# A minibinder on the SipL SPOCS domain

The surface this minibinder covers on the SipL SPOCS domain-containing protein of Clostridium is built mostly from β-strands. It offers an open strand edge, a hydrophobic patch and an adjoining loop, with acidic side chains scattered among them.

Target sequence: MSTKLIQTKVVIAQGTENIFQQYLIDLTEKVGNQTPDEIFMIESVKSWFELKDAHVTREGSVVIFDGYIHKNIMYKVKKEKGEKGEDETVIGEMKHITIKRPFNGLVEVTPIDKSVCFDPDTDFVELVEAKILGEVDDPIARKHEDDEKTTKINEKMAIRMTFKVVRWEHLKVETDEHHHPHPEPHSFCEE

Starting binder, 63 residues: MRRAVYVFELTDEEARELRRRFPFRRLRGVGADDELFSYDLSPEVRLFIRLSPDRNRLFVRIR

Modelled complex:
Amino acid sequence: MSTKLIQTKVVIAQGTENIFQQYLIDLTEKVGNQTPDEIFMIESVKSWFELKDAHVTREGSVVIFDGYIHKNIMYKVKKEKGEKGEDETVIGEMKHITIKRPFNGLVEVTPIDKSVCFDPDTDFVELVEAKILGEVDDPIARKHEDDEKTTKINEKMAIRMTFKVVRWEHLKVETDEHHHPHPEPHSFCEE
Amino acid sequence: MRRAVYVFELTDEEARELRRRFPFRRLRGVGADDELFSYDLSPEVRLFIRLSPDRNRLFVRIR
């Protein structure tokens, strides 16, 4: 009978939050793309999350993350070279824009047991899931005089974020199939 | 009641006023550039303030 030491990643905490945020997108700011003149109608929006960084805090059982929401917006613009001041045929174009905006936040995590203490220097975070539950993107008229041109979008988004906190551990494993040793708990914790 | 976290942008002045008004606790081990504060407003509602060099945010966590 012999003992082997293996190195493995163990999940020491996990958490999921439904995060709700409103964000003002200003298309005239040239956020990595060409600036359109005016939005007549938003046809479709496709969004996805990109994680930049995440880490667990020593206190509070929190994962802090930084990332981006990418949005591909397909929209119609109105060509106003028709009759003015009356109902008329509107000639338009279909355009699209892809933008990237910051999305930074936090998710509380639940340790697998109450003895878990996080070490931000060695424990690390993995994104399990980022699911956009829904979004509403409303064009906002620019309020300057009576010009109702739209260059801004009010985004309301709900996103479900799941993170896990992971630790490298050494487990002693006997070469006896009846036994599974337990890892040593990390001793740094604040409650 | 659904579990939710609502995120609000704060000016520097708003962040200072919230931290003056309520006894937020500073959480240790947050990382290089950010500060994080928490306060339990009620058994169901926890507030977080995250201060970053370019942005401050309030998180309202509801259970």
């Amino acid at each position: 009978m012999s003992t082997k030491l293996i190195q493995t990643k163990v999940v020491i905490a996990q958490g999921t939050e439904n995060i709700f945020q409103q964000y003002l997108i200003d298309l005239t700011e040239k956020v990595g793309n060409q600036t359109p003149d005016e939005i007549f109608m938003i046809e479709s929006v496709k969004s996805w999350f990109e994680l930049k960084d995440a880490h667990v805090t020593r206190e509070g059982s929190v994962v802090i993350f930084d990332g981006y929401i990418h949005k591909n917006i397909m929209y119609k613009v109105k060509k106003e070279k028709g009759e003015k001041g009356e109902d008329e045929t509107v000639i338009g174009e279909m355009k699209h824009i892809t933008i990237k905006r910051p999305f930074n936040g936090l998710v509380e995590v639940t340790p697998i047991d109450k003895s878990v203490c996080f070490d931000p220097d060695t424990d690390f975070v993995e994104l399990v899931e980022a699911k956009i539950l829904g979004e509403v993107d409303d064009p906002i008229a620019r309020k300057h005089e009576d010009d109702e041109k739209t260059t801004k979008i009010n985004e309301k988004m709900a996103i479900r974020m799941t993170f896990k906190v992971v630790r490298w551990e050494h487990l002693k494993v006997e070469t006896d199939e009846h036994h599974h040793p337990h890892p040593e708990p990390h001793s740094f914790c604040e409650e | 009641m659904r579990r939710a976290v609502y995120v609000f942008e704060l000016t520097d002045e708003e962040a200072r006023e919230l931290r003056r008004r309520f006894p937020f606790r500073r959480l240790r081990g947050v990382g290089a550039d950010d500060e994080l504060f928490s306060y339990d407003l009620s058994p169901e509602v926890r507030l977080f303030i995250r201060l970053s060099p370019d942005r401050n945010r309030l998180f309202v966590r509801i259970r």

The binder's first strand pairs with the backbone of target Asn18 and Phe20, while its other strands cover target Val62, Ile64 and Leu106. All structures and outcomes here are computed, with none measured in a laboratory. Each round makes substitutions in the incumbent, the best binder so far.

## Round 1: arginine 55 to tyrosine, phenylalanine 59 to leucine

On the binder's fourth strand, Arg55 only grazes the target, and Phe59 rests on target Gly105 and Leu106. The variant ranks better and becomes the incumbent.

Tyr55 hydrogen-bonds to target Asp66 and Asn104 and lies against the latter, while Leu59 keeps the old packing partners. The tyrosine's added contacts are a plausible cause, though neither substitution is tested alone.

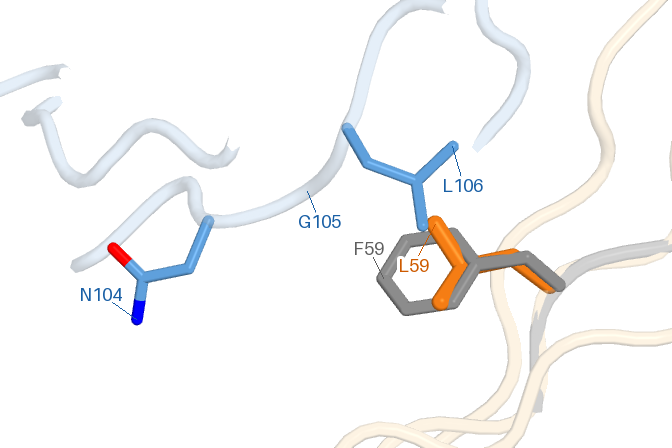
Phenylalanine 59 (gray) to leucine (orange), beside target Asn104, Gly105 and Leu106 (blue). Dashes in these pictures mark polar contacts in a single prediction; the discussion ignores those that don't recur across predictions.

## Round 2: arginine 26 to glutamate, leucine 27 to valine, aspartate 34 to phenylalanine

These loop residues make glancing contacts, Arg26 and Leu27 around target Glu59, and Asp34 at target Ile64. Predicted binding is far weaker, and the incumbent stays.

Val27 and Phe34 gain packing on target Thr57 and Ile64, but packing elsewhere disappears. Reversing the charge at position 26, near an acidic target loop, may add to the cost.

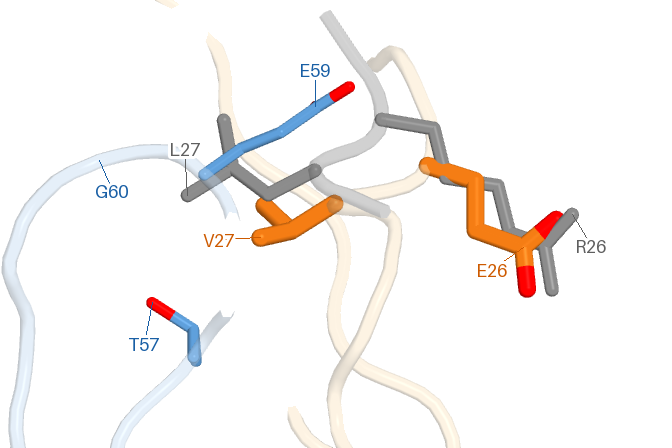
Leucine 27 to valine and arginine 26 to glutamate, near target Thr57, Glu59 and Gly60.

## Round 3: tyrosine 6 to phenylalanine, arginine 61 to glutamine

First-strand Tyr6 leans on target Phe20, and fourth-strand Arg61 forms a salt bridge with target Glu108. The ranking is essentially unchanged, so neither substitution is kept.

Phe6 preserves the aromatic contact, and Gln61 hydrogen-bonds to target Glu17 and Glu108. Binder Arg3 picks up a salt bridge to the latter, perhaps evening out the exchange.

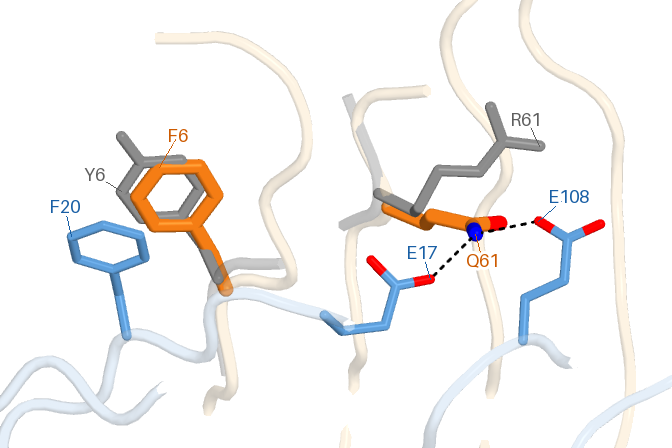
Arginine 61 to glutamine and tyrosine 6 to phenylalanine, with target Glu17, Phe20 and Glu108.

## Round 4: valine 5 to leucine, arginine 61 to glutamate

Val5, in the paired strand, touches target Glu17 and Ile19, while Arg61 pairs with target Glu108. The modelled interface deteriorates sharply, and the variant is dropped.

Glu61 faces the like charges of target Glu17 and Glu108, making repulsion likely. Leu5 also loses the backbone hydrogen bond to target Asn18.

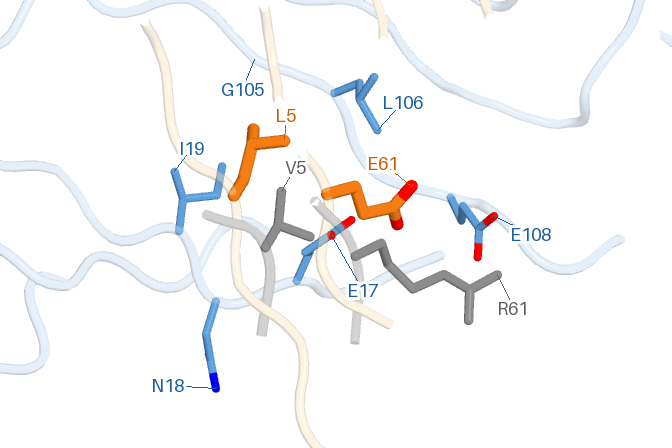
Valine 5 to leucine and arginine 61 to glutamate, among target Glu17, Asn18, Ile19 and Glu108.

## Round 5: arginine 2 to glutamate, serine 52 to threonine, arginine 61 to glutamine

Neither Arg2, near the amino terminus, nor third-strand Ser52 has a steady partner; Arg61 bridges to target Glu108. This combination outperforms the incumbent in silico and replaces it.

Gln61 again bonds to target Glu17 and Glu108, and binder Arg57 gains a hydrogen bond to target Asn104. Glu2 only brushes target Asn18, and Thr52 stays clear. Since glutamine also appears in the unchanged result of round 3, the contacts do not settle the source of the gain.

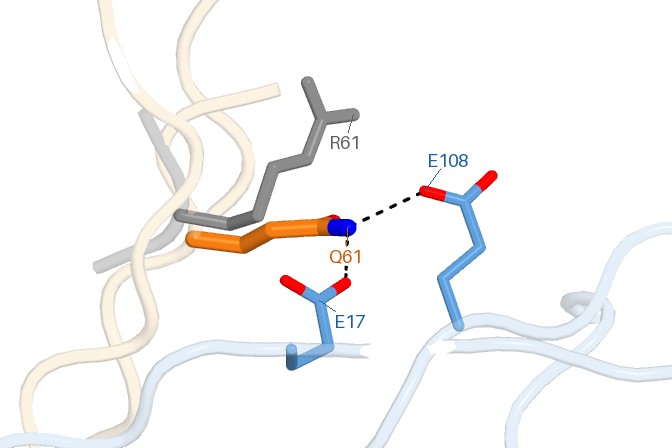
Arginine 61 to glutamine, with target Glu17 and Glu108.

## Round 6: valine 5 to isoleucine, leucine 36 to valine

Val5 sits against target Glu17, and second-strand Leu36 skims target Thr57, Val62 and Ile64. The pair is expected to hurt and is not retained.

Ile5 keeps the strand pairing and reaches target Leu106, while Val36 remains marginal. Binder Tyr55 and Arg57 both lose hydrogen bonds to target Asn104, suggesting that the binder sits a little differently.

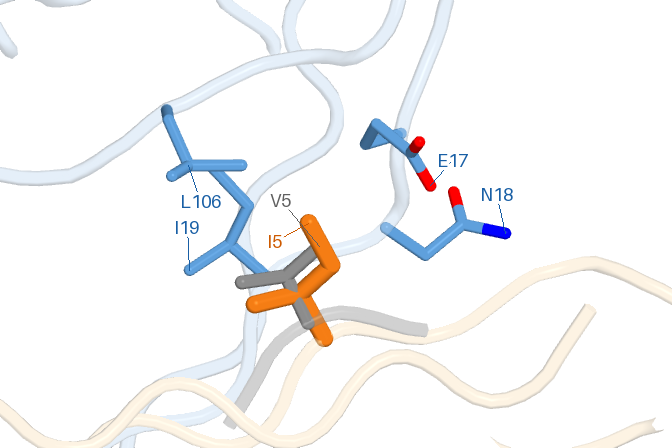
Valine 5 to isoleucine, beside target Glu17, Asn18, Ile19 and Leu106.

## Round 7: alanine 4 to glutamine, arginine 28 to phenylalanine, arginine 46 to aspartate

First-strand Ala4 touches target Phe20. Loop residue Arg28 holds target Glu59 through both backbone and charge, and third-strand Arg46 pairs with target Glu108. The variant ranks far worse and is discarded.

It cannot be placed reliably on the target, so its contacts are unknown. Removing two salt bridges and putting an acid in place of one is a likely cause.

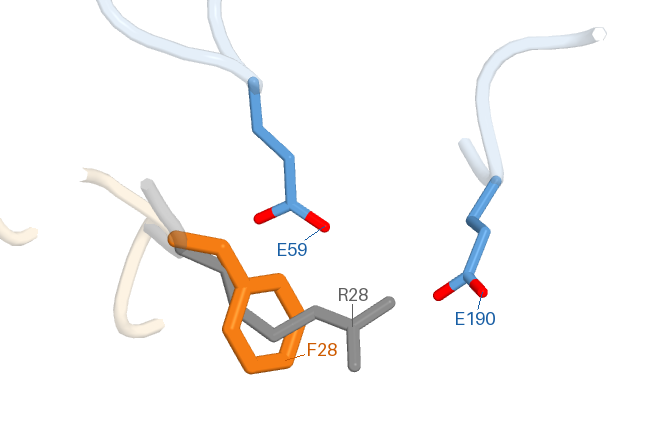
Arginine 28 to phenylalanine, overlaid on the earlier design's pose, with target Glu59 and Glu190.

## Round 8: arginine 25 to tryptophan, arginine 50 to glutamate

Loop residue Arg25 pairs with target Glu59. Third-strand Arg50 lies on target Ile64, bonds to the backbone of target Phe65 and bridges to target Asp66. Predicted binding is much weaker, leaving the incumbent in place.

Again no dependable pose emerges. Neither replacement can form a salt bridge with an acid, and Glu50 would probably repel target Asp66.

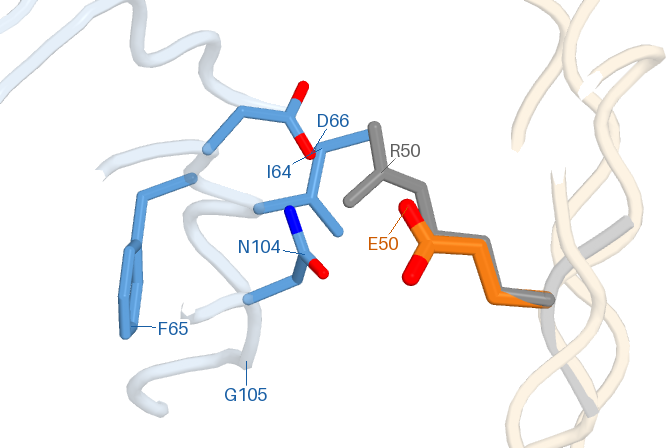
Arginine 50 to glutamate, overlaid on the earlier design's pose, with target Ile64, Phe65 and Asp66.

## Round 9: alanine 4 to aspartate, tyrosine 6 to phenylalanine, leucine 59 to phenylalanine

Ala4 and Tyr6 share target Phe20, and Leu59 covers target Gly105 and Leu106. The variant underperforms in silico and is set aside.

Those contacts all survive, and Asp4 adds a hydrogen bond to target Asn18, so the contacts do not explain the decline.

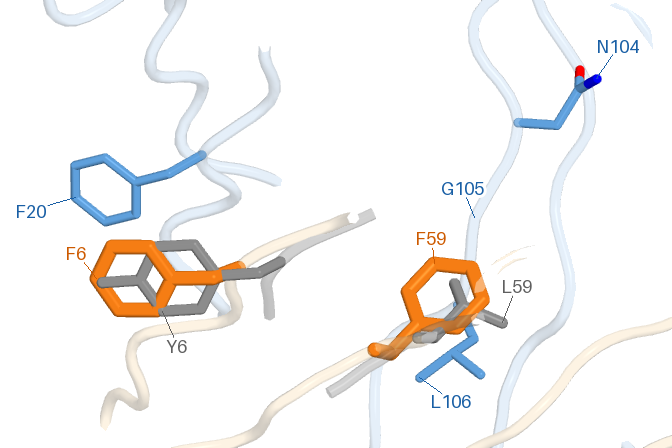
Leucine 59 and tyrosine 6, each to phenylalanine, with target Phe20, Gly105 and Leu106.

## Round 10: glutamate 9, arginine 26 and arginine 57, each to lysine

First-strand Glu9 and loop residue Arg26 lightly touch target Tyr23 and Glu59, respectively; fourth-strand Arg57 bonds to target Asn104. Predicted binding holds about level, and the incumbent remains.

None of the lysines makes more than a faint contact. The Arg57 bond therefore seems dispensable, or is offset by gains such as a bond from binder Arg46 to the backbone of target Gly60.

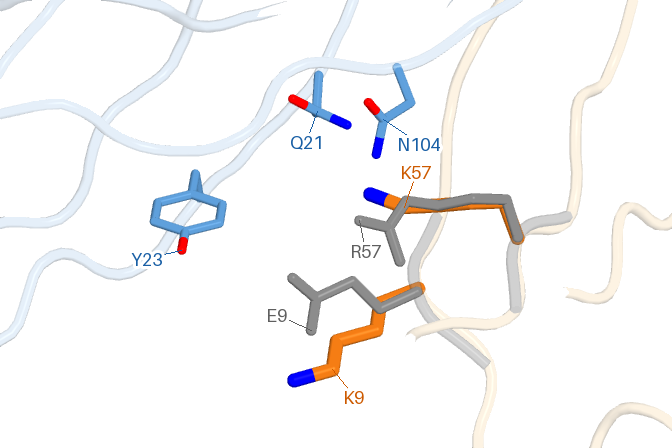
Arginine 57 and glutamate 9, each to lysine, near target Gln21, Tyr23 and Asn104.

## Round 11: arginine 28 to asparagine, tyrosine 55 to glutamate, glutamine 61 to methionine

Arg28 grips target Glu59, Tyr55 bonds to target Asp66 and Asn104, and Gln61 to target Glu17 and Glu108. The result ranks worse and is not kept.

Asn28 retains the backbone bonds without the salt bridge, Glu55 bonds only to target Asn104, and Met61 merely rests on target Glu108. Each gives up a polar interaction with a target acid, which may explain the loss.

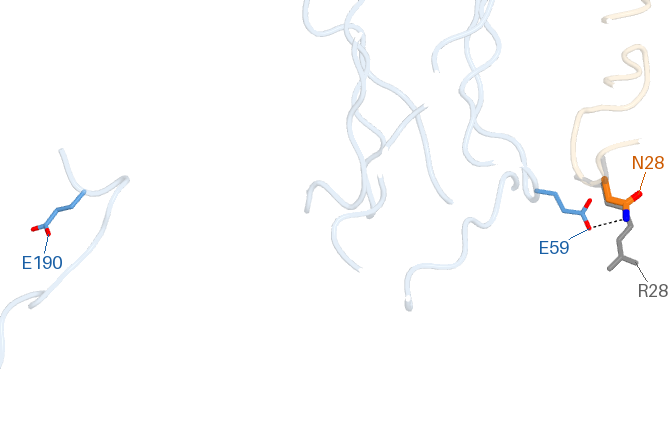
Arginine 28 to asparagine, with target Glu59 and Glu190.

## Round 12: glutamate 2 to serine, tyrosine 55 to tryptophan

Glu2 hardly reaches target Asn18, whereas Tyr55 engages target Asp66 and Asn104. The modelled interface deteriorates, so the incumbent stands.

Trp55 still lies on target Asn104 but makes neither hydrogen bond, suggesting that the tyrosine hydroxyl matters. Ser2 stays peripheral, while binder Arg28 loses its salt bridge and Arg57 its hydrogen bond.

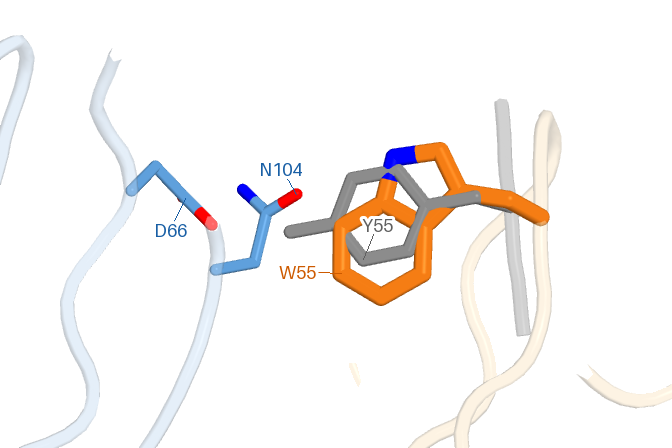
Tyrosine 55 to tryptophan, beside target Asp66 and Asn104.

## Round 13: tyrosine 6 to methionine, leucine 36 to glutamine, leucine 59 to phenylalanine

Tyr6 meets target Phe20, Leu36 skirts the hydrophobic patch, and Leu59 covers target Gly105 and Leu106. Together the substitutions are expected to hurt badly, and none is adopted.

Met6 nearly loses target Phe20, Gln36 bonds to target His55 and touches target Ile64, and Phe59 keeps the same partners. The backbone of binder Arg28 switches from target Glu59 to Arg58. Lost aromatic packing and a shifted loop could both contribute.

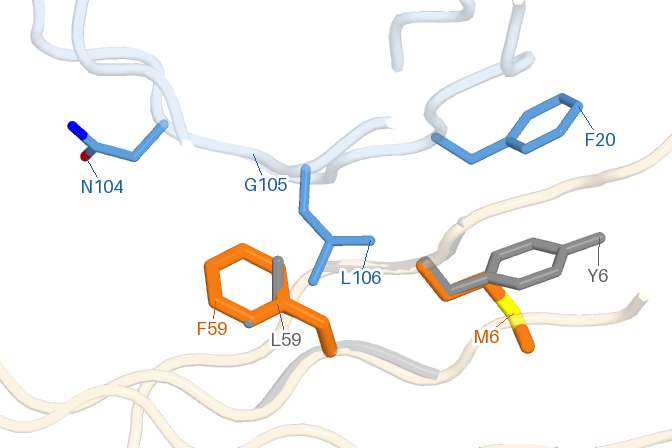
Leucine 59 to phenylalanine and tyrosine 6 to methionine, with target Phe20, Gly105 and Leu106.

## Round 14: phenylalanine 48 to valine, arginine 63 to asparagine

Third-strand Phe48 spans target Val62 and Leu106, and terminal Arg63 pairs with target Glu108. In silico the variant underperforms by a wide margin and is dropped.

Val48 reaches only target Leu106, Asn63 finds no steady partner, and binder Arg46 and Gln61 lose their polar contacts. Thinner hydrophobic cover and the broken network around target Glu108 are both plausible causes.

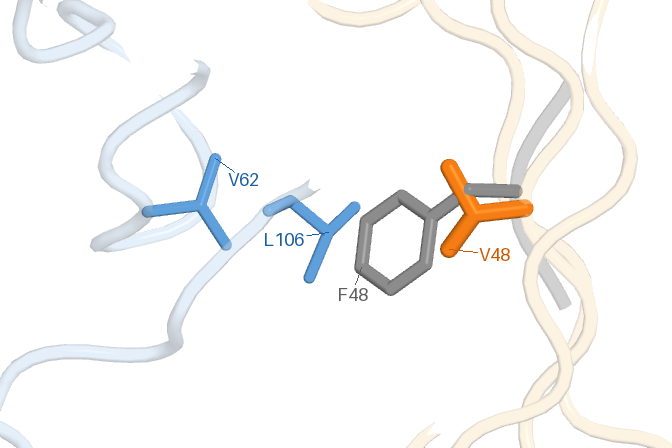
Phenylalanine 48 to valine, with target Val62 and Leu106.

## Round 15: arginine 3 to tryptophan, alanine 4 to leucine, arginine 57 to lysine

Arg3, just before the first strand, bridges to target Glu17; Ala4 touches target Phe20, and Arg57 bonds to target Asn104. Predicted binding is far weaker, and the incumbent is retained.

Trp3 lies on target Glu17 without pairing its charge, Leu4 meets target Asn18 instead of Phe20, and neither Lys57 nor binder Tyr55 bonds to target Asn104. As Lys57 is tolerated in round 10, suspicion falls on the two bulky replacements.

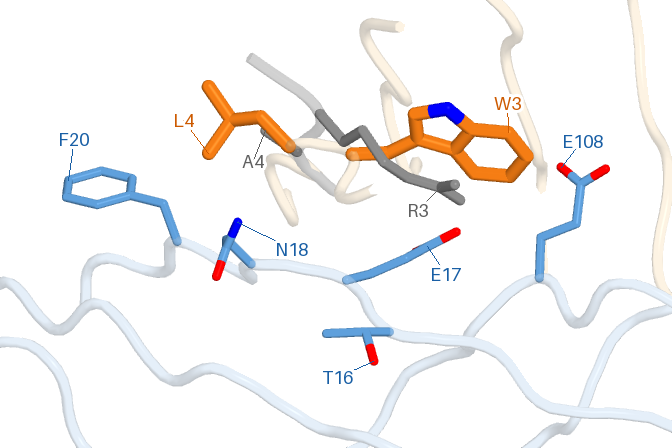
Arginine 3 to tryptophan and alanine 4 to leucine, along target Glu17, Asn18 and Phe20.

## The resulting design

The best design is that of round 5, which ranks better than the start. It carries Tyr55 and Leu59 from round 1, plus Glu2, Thr52 and Gln61, and its interface is predicted with confidence.

Final sequence: MERAVYVFELTDEEARELRRRFPFRRLRGVGADDELFSYDLSPEVRLFIRLTPDYNRLLVQIR

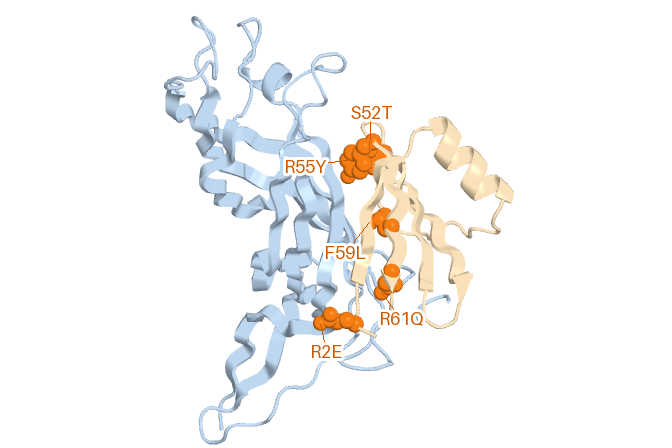
The final complex, with the target pale blue, the binder pale orange and the substituted side chains as orange spheres.

## What this target wants

The predictions favor a binder that pairs with the target's strand edge through the backbone of Val5 and Val7, with a small residue at position 4 and an aromatic ring at 6 against target Phe20. Over the hydrophobic patch they favor Phe48 and Leu59.

Around this core, the preferred designs meet the target's acids with arginines: binder position 3 for target Glu17, 25 and 28 for target Glu59, 50 for target Asp66, and 46 and 63 for target Glu108. Binder Tyr55 and Gln61 add neutral side chains that each hydrogen-bond to two target residues.

Because every substitution comes in a group, individual preferences remain inferences. The predictions nonetheless argue against acids at binder positions 46, 50, 55 and 61, larger side chains at 4 and 5, and giving up the rings at 6 and 48 or the hydroxyl at 55.